# Edits to an antibody Fv against a LysR family substrate-binding domain

The target was a LysR family substrate-binding domain-containing protein from Bacillaceae.

Target sequence (residues cited without a prefix): MAKYCGLEYKTLWTQPHCIILHQDHPLADRTSINISELAHDSFVMLDREEAPPGYDLLLAACSNHGFSPNLVSTALRIEAVYIMVDAEIGITILPKYLQLYAPPTLRFINIEGDDLAIDVLASWKKINKNPSLSLFIEELEMLHSLINN

Starting Fv (heavy chain H: and light chain L:, each numbered sequentially): VH: EVQLQESGPSLVKPSQTLSLTCSVTGDSFSVKKLSWIRKFPGNKLEYMGYILLDTFINYHPSLKSRISITRDTSKNQYYLQLNSVTTEDTATYYCASHRSSVWGAGTTVTVSS VL: DIVLTQSPATLSVTPGDSVSLSCRASQSVSYYFHWYQQKSHESPRLLIKYASKLMSGIPSRFSGSGSGTDFTLSINSVETEDFGMYFCQQRLYQTITFGGGTKLEIK

All structures and binding outcomes described here were computed, and none was measured.

## 1. Design L:Y32G

The edit L:Y32G removed a CDR-L1 tyrosine that lay against target loop residue D41 and hydrogen-bonded to it. With this edit, predicted binding fell sharply, and the starting design remained the parent. The variant could not be placed reliably on the target. Loss of the ring's packing surface, perhaps compounded by the flexibility of glycine, was the likely cause.

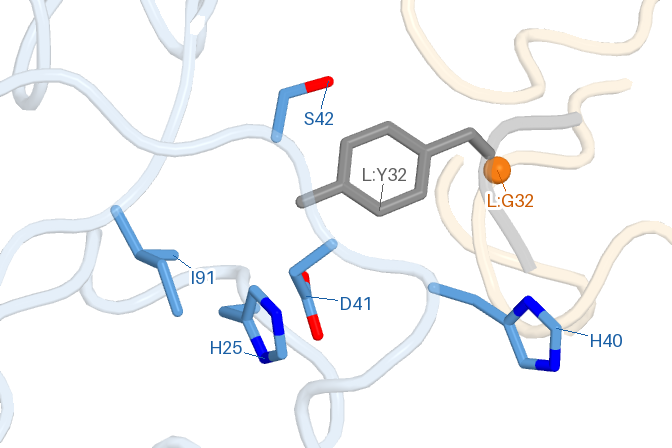
L:Y32G near target H25, H40, D41 and S42, with the old side chain in gray, the new residue in orange and the target in blue. Each close-up shows one of several predicted models, with close polar atoms joined by dashes; some don't hold up in repeat predictions, and the text doesn't count them.

## 2. Design L:Y32F, L:Q94N

L:Y32F took the hydroxyl from the tyrosine contacting D41, while L:Q94N shortened a CDR-L3 glutamine that had no stable target contact. The variant was predicted to perform better than the parent, and both edits were carried forward. L:F32 packed against H40 and D41, L:N94 hydrogen-bonded to the I89 backbone, and L:Y93 gained contact with H40. The hydroxyl thus appeared dispensable, although either edit could have supplied the gain.

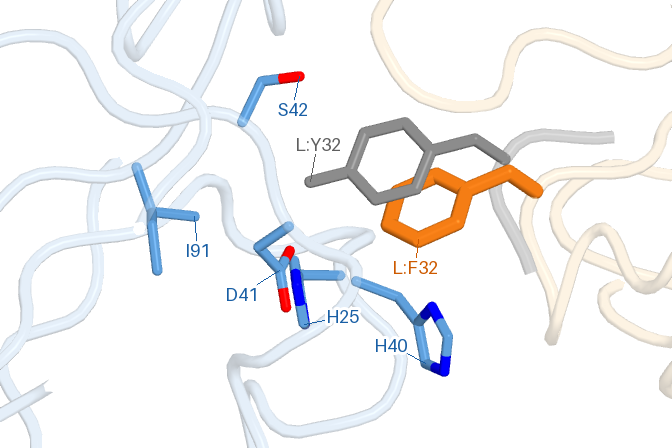
L:Y32F with target H25, H40, D41 and S42.

## 3. Design L:F32I

L:F32I replaced the ring resting on H40 and D41 with a branched aliphatic side chain. According to the model, this probably impaired recognition, and the parent was retained. The isoleucine only grazed those residues, suggesting that hydrophobicity was insufficient without the reach and flat face of a ring.

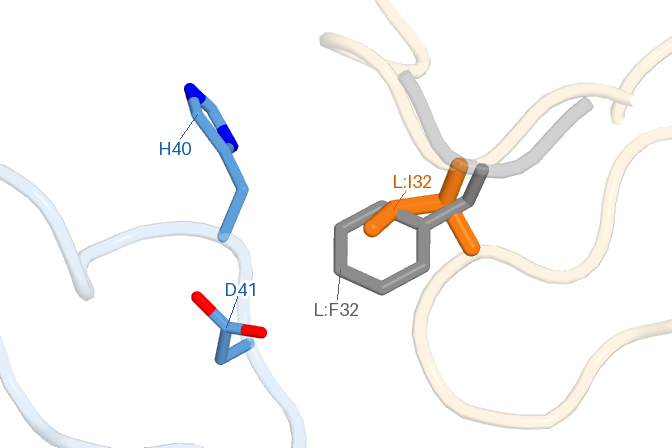
L:F32I with target H40 and D41.

## 4. Design H:H98G, L:Y93N

H:H98G removed a CDR-H3 histidine that packed against A87 and E88 and hydrogen-bonded to E88 and the A87 backbone. L:Y93N replaced a CDR-L3 tyrosine that touched H40 and N70 and hydrogen-bonded to the A39 backbone. When both were made, predicted binding went down, and neither was kept. H:G98 had no persistent contact, and L:N93 offered only a hydrogen bond to N70. Lost packing at either site could have been responsible.

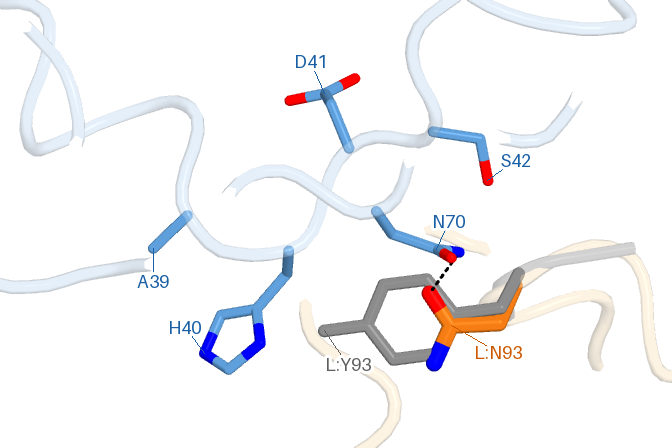
L:Y93N with target A39, H40 and N70.

## 5. Design L:Y50K, L:Y93L

L:Y50K replaced a CDR-L2 tyrosine that covered D24, H25 and P26 and hydrogen-bonded to E88, while L:Y93L replaced the tyrosine contacting A39, H40 and N70. In the prediction, this variant performed far worse than the parent and was dropped. No dependable binding arrangement emerged. A flexible lysine may have been a poor substitute for the ring despite the nearby acidic residues, but its effect could not be separated from that of L:Y93L.

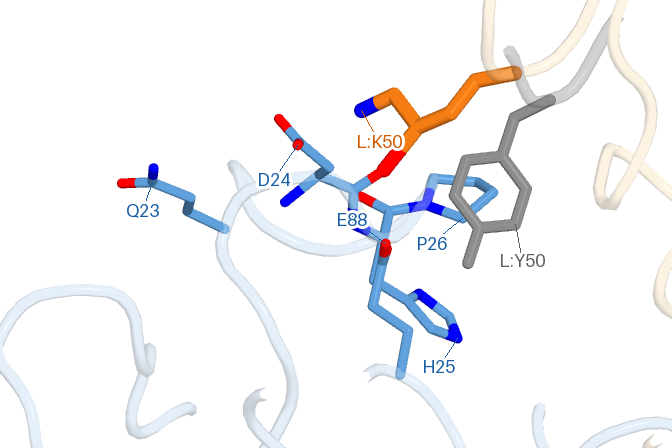
L:Y50K with target D24, H25, P26 and E88.

## 6. Design L:Y31W, L:K49H

L:Y31W enlarged a CDR-L1 residue that lay on H25 and P26 and hydrogen-bonded to D41. L:K49H replaced a framework lysine salt-bridged to D24 and E88. The model indicated that recognition was probably unchanged, so the parent stayed. L:W31 reached H25, P26 and L27 without the D41 bond, and L:H49 merely packed against D24. H:R99 exchanged its salt bridge with D86 for bridges with D24 and E88, possibly compensating for the missing lysine.

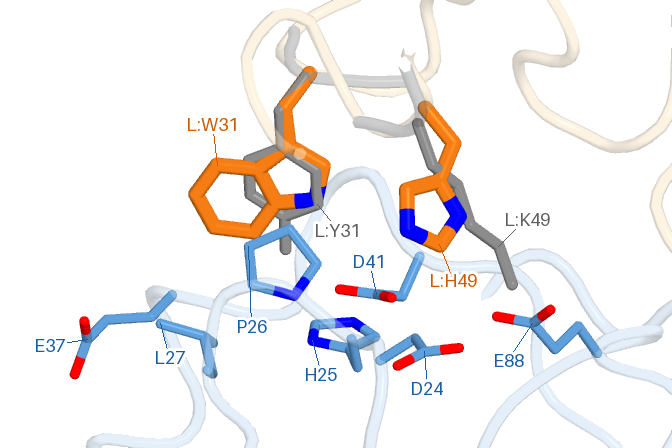
L:Y31W and L:K49H with target D24, H25, P26, L27, D41 and E88.

## 7. Design H:T55L

H:T55L altered a CDR-H2 threonine that made no lasting contact with the target. This edit raised predicted binding, and the variant became the parent. H:L55 packed against A80 and I83 on a target helix, while the hydrogen bond to the A87 backbone passed from H:H98 to H:K33. The longer, nonpolar leucine probably helped by covering hydrophobic surface that threonine had not reached.

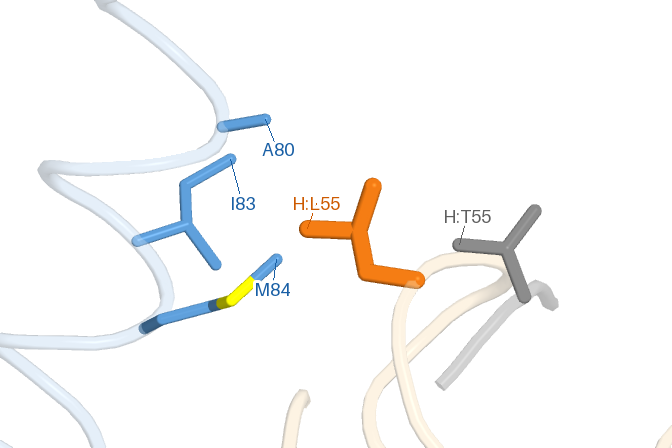
H:T55L with target A80, I83 and M84.

## 8. Design H:K33L

H:K33L replaced the CDR-H1 lysine that touched A87 and hydrogen-bonded to its backbone. The variant's computed performance was on par with the parent, and the edit was not adopted. Leucine packed against I89 instead, so a new hydrophobic contact may have balanced the lost polar one.

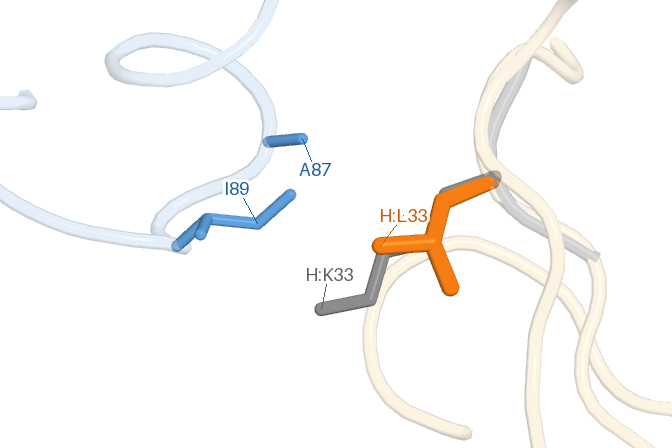
H:K33L with target A87 and I89.

## 9. Design H:L52F, L:F32Q

H:L52F enlarged a CDR-H2 leucine seated among I83, M84, A87 and I89, and L:F32Q replaced the ring on H40 and D41 with an amide. Per the model, the pair probably weakened recognition, and it was discarded. H:F52 kept the same partners, but its neighbors shifted: H:L53 lost I83 and H:L55 lost A80, whereas H:F56 gained M84. L:Q32 hydrogen-bonded to D41 without the former packing. Crowding at the helix, loss of the light-chain ring, or both could have explained the decline.

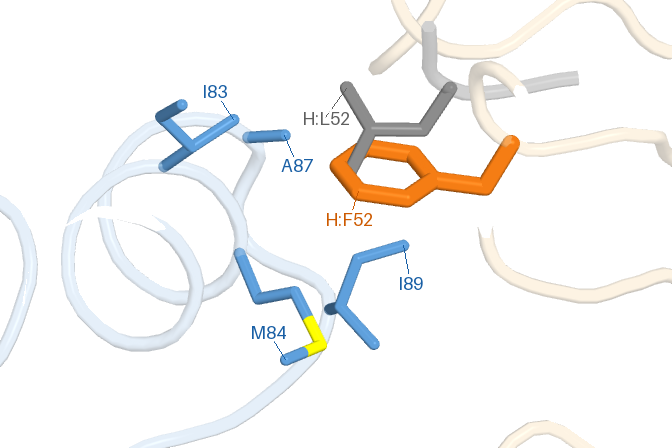
H:L52F with target I83, M84, A87 and I89.

## 10. Design L:S30A, L:Y93N

L:S30A removed the hydroxyl of a CDR-L1 serine touching H40, and L:Y93N again replaced the tyrosine contacting A39, H40 and N70. With these edits, predicted binding stayed about level, and the parent was unchanged. L:A30 still touched H40, and L:N93 hydrogen-bonded to N70. Unless the edits offset each other, neither the serine hydroxyl nor this tyrosine ring appeared essential.

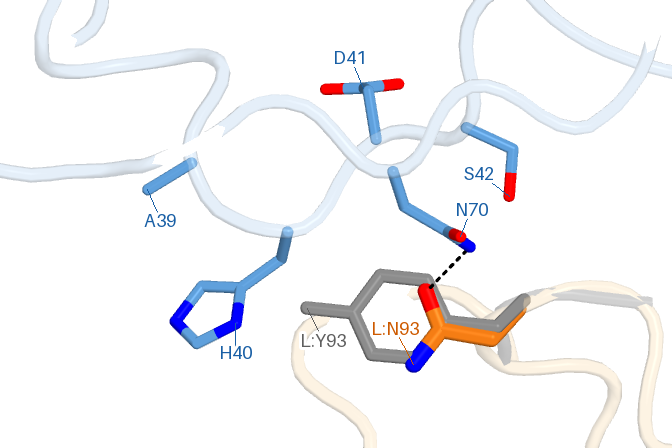
L:Y93N beside target A39, H40, D41 and N70.

## 11. Design H:H98G, L:Y93N

The edits of design 4 were repeated on the parent carrying H:T55L. Here H:H98 packed against A87 and E88 and hydrogen-bonded to E88, while L:Y93 contacted A39, H40 and N70. The variant was again predicted to perform worse than its parent and was set aside. Glycine lost the histidine's contacts, and L:N93 bonded to N70. Because L:Y93N had been tolerated in design 10, H:H98G was the more likely cause.

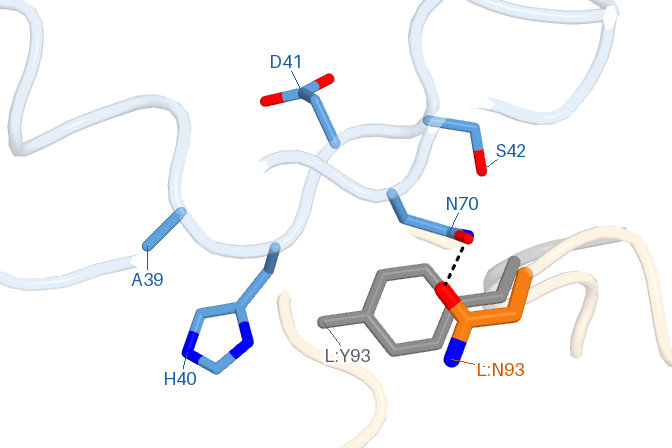
L:Y93N near target A39, H40, S42 and N70.

## 12. Design H:L52R

H:L52R put arginine in place of the leucine contacting I83, M84, A87 and I89. By the model's account, recognition was probably severely impaired, and the leucine was retained. No trustworthy bound structure was obtained. A long, charged side chain was presumably costly to bury in this nonpolar patch.

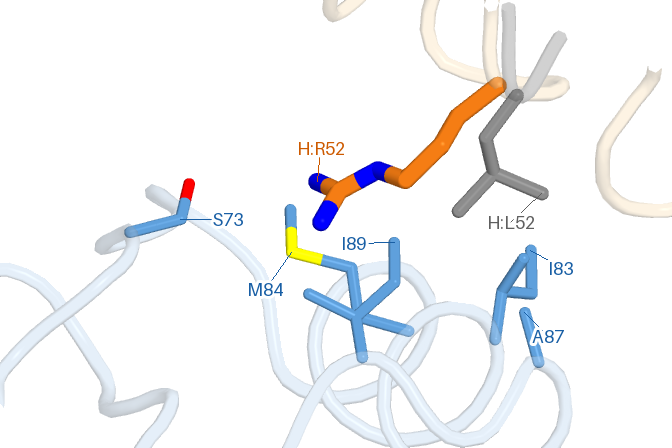
H:L52R, overlaid on the parent's pose, with target I83, M84, A87 and I89.

## 13. Design L:A51V

L:A51V enlarged a CDR-L2 alanine that had no stable target contact. Making this edit increased predicted binding, and it was carried forward. Valine did not engage the target either. Elsewhere, L:Y31 gained a hydrogen bond to H25 and packing against D41, while L:Y93 lost its bond to the A39 backbone. The benefit was therefore probably indirect, perhaps arising from a repositioning of CDR-L1.

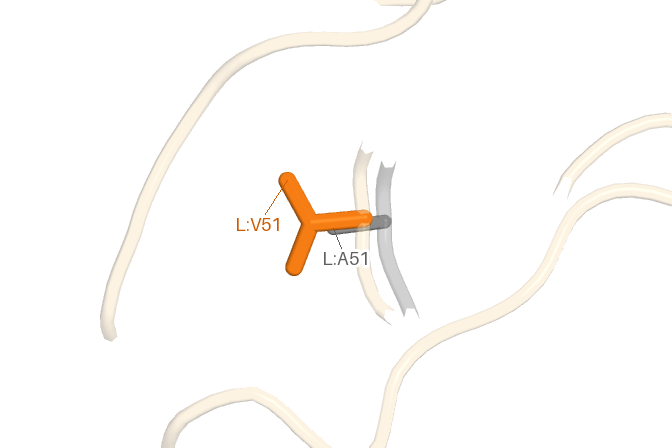
L:A51V, with no target residue near enough to be drawn.

## 14. Design H:S30K, L:R91N

H:S30K in CDR-H1 and L:R91N in CDR-L3 changed residues that did not consistently touch the target. The modelled variant performed about as well as the parent, which was kept. Neither new side chain formed a lasting contact, consistent with peripheral roles, although L:Y31 lost its packing against D41.

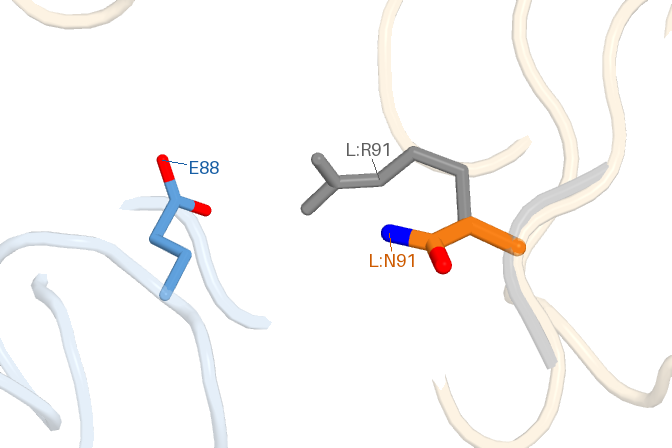
L:R91N with target E88.

## 15. Design L:Y93R

L:Y93R replaced the tyrosine lying against H40 and N70. The model suggested that recognition was probably left intact, and the edit was not taken up. Arginine kept contact with N70 and traded packing against H40 for a hydrogen bond to the A39 backbone, apparently an even exchange.

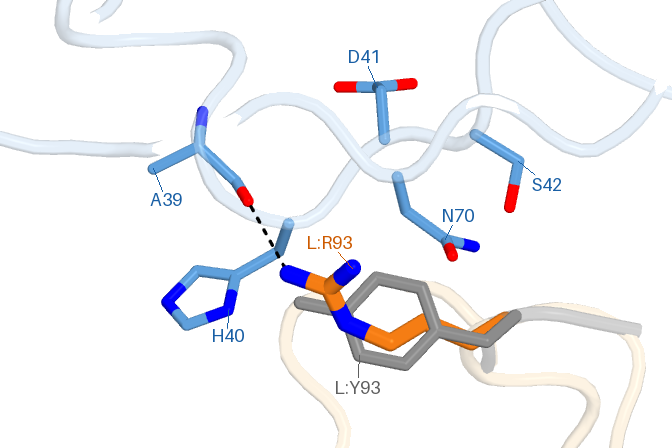
L:Y93R with target A39, H40 and N70.

## 16. Design L:F32W

L:F32W enlarged the ring that rested on H40 and D41. With tryptophan here, predicted binding decreased, and phenylalanine was retained. L:W32 packed against D41 and hydrogen-bonded to the H40 backbone. L:R91 and L:Y93 also gained bonds to the target backbone, but L:Y31 lost its packing against D41. These contacts did not clearly explain the decline, although the bulkier indole may have fitted the loop less well.

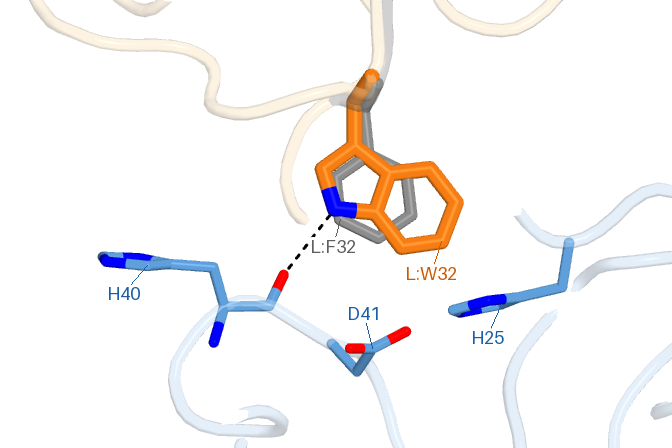
L:F32W with target H25, H40 and D41.

## Final design and target preferences

Design 13 was the best overall. It carried H:T55L, L:Y32F, L:A51V and L:Q94N, was predicted to bind far better than the starting Fv, and had a confidently modelled interface.

Final Fv: VH: EVQLQESGPSLVKPSQTLSLTCSVTGDSFSVKKLSWIRKFPGNKLEYMGYILLDLFINYHPSLKSRISITRDTSKNQYYLQLNSVTTEDTATYYCASHRSSVWGAGTTVTVSS VL: DIVLTQSPATLSVTPGDSVSLSCRASQSVSYFFHWYQQKSHESPRLLIKYVSKLMSGIPSRFSGSGSGTDFTLSINSVETEDFGMYFCQQRLYNTITFGGGTKLEIK

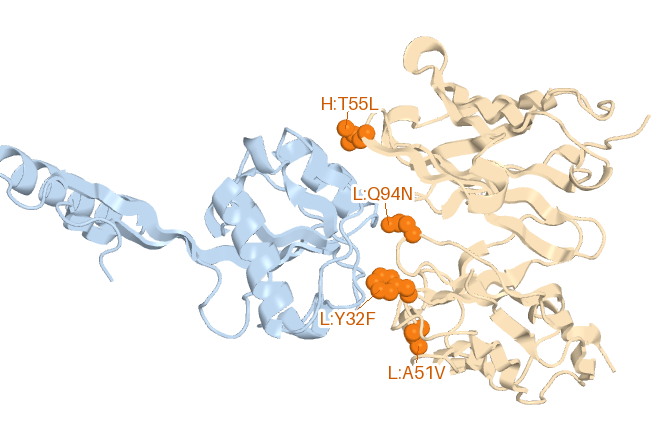
The final complex, with the target in pale blue, the binder in pale orange and side chains that differ from the start as orange spheres.

The predictions favored nonpolar CDR-H2 side chains over the target patch formed by A80, I83, M84, A87 and I89. H:L52 sat at its center, supported by H:Y50, H:L53 and H:F56, and leucine at H:55 extended the coverage.

On the target loops, they favored light-chain aromatic rings: L:Y31 and L:Y50 around H25 and P26, and L:F32 against H40 and D41. A six-membered ring appeared to suit L:32 best, since glycine, isoleucine and tryptophan each lowered predicted binding. Valine at L:51 helped without touching the target.

Acidic D24, D86 and E88 were met by basic or hydrogen-bonding side chains, chiefly L:K49, L:K53, H:R99 and H:H98. L:N94 added a bond to the I89 backbone, although its contribution was never isolated. H:33 and L:93 tolerated quite different side chains, as did L:31 and L:49 when edited together.

The predictions argued against placing a charged residue such as arginine at H:52 and against removing or enlarging the ring at L:32. With less certainty, because the evidence came from paired edits, they also favored keeping the histidine at H:98 and the tyrosine at L:50.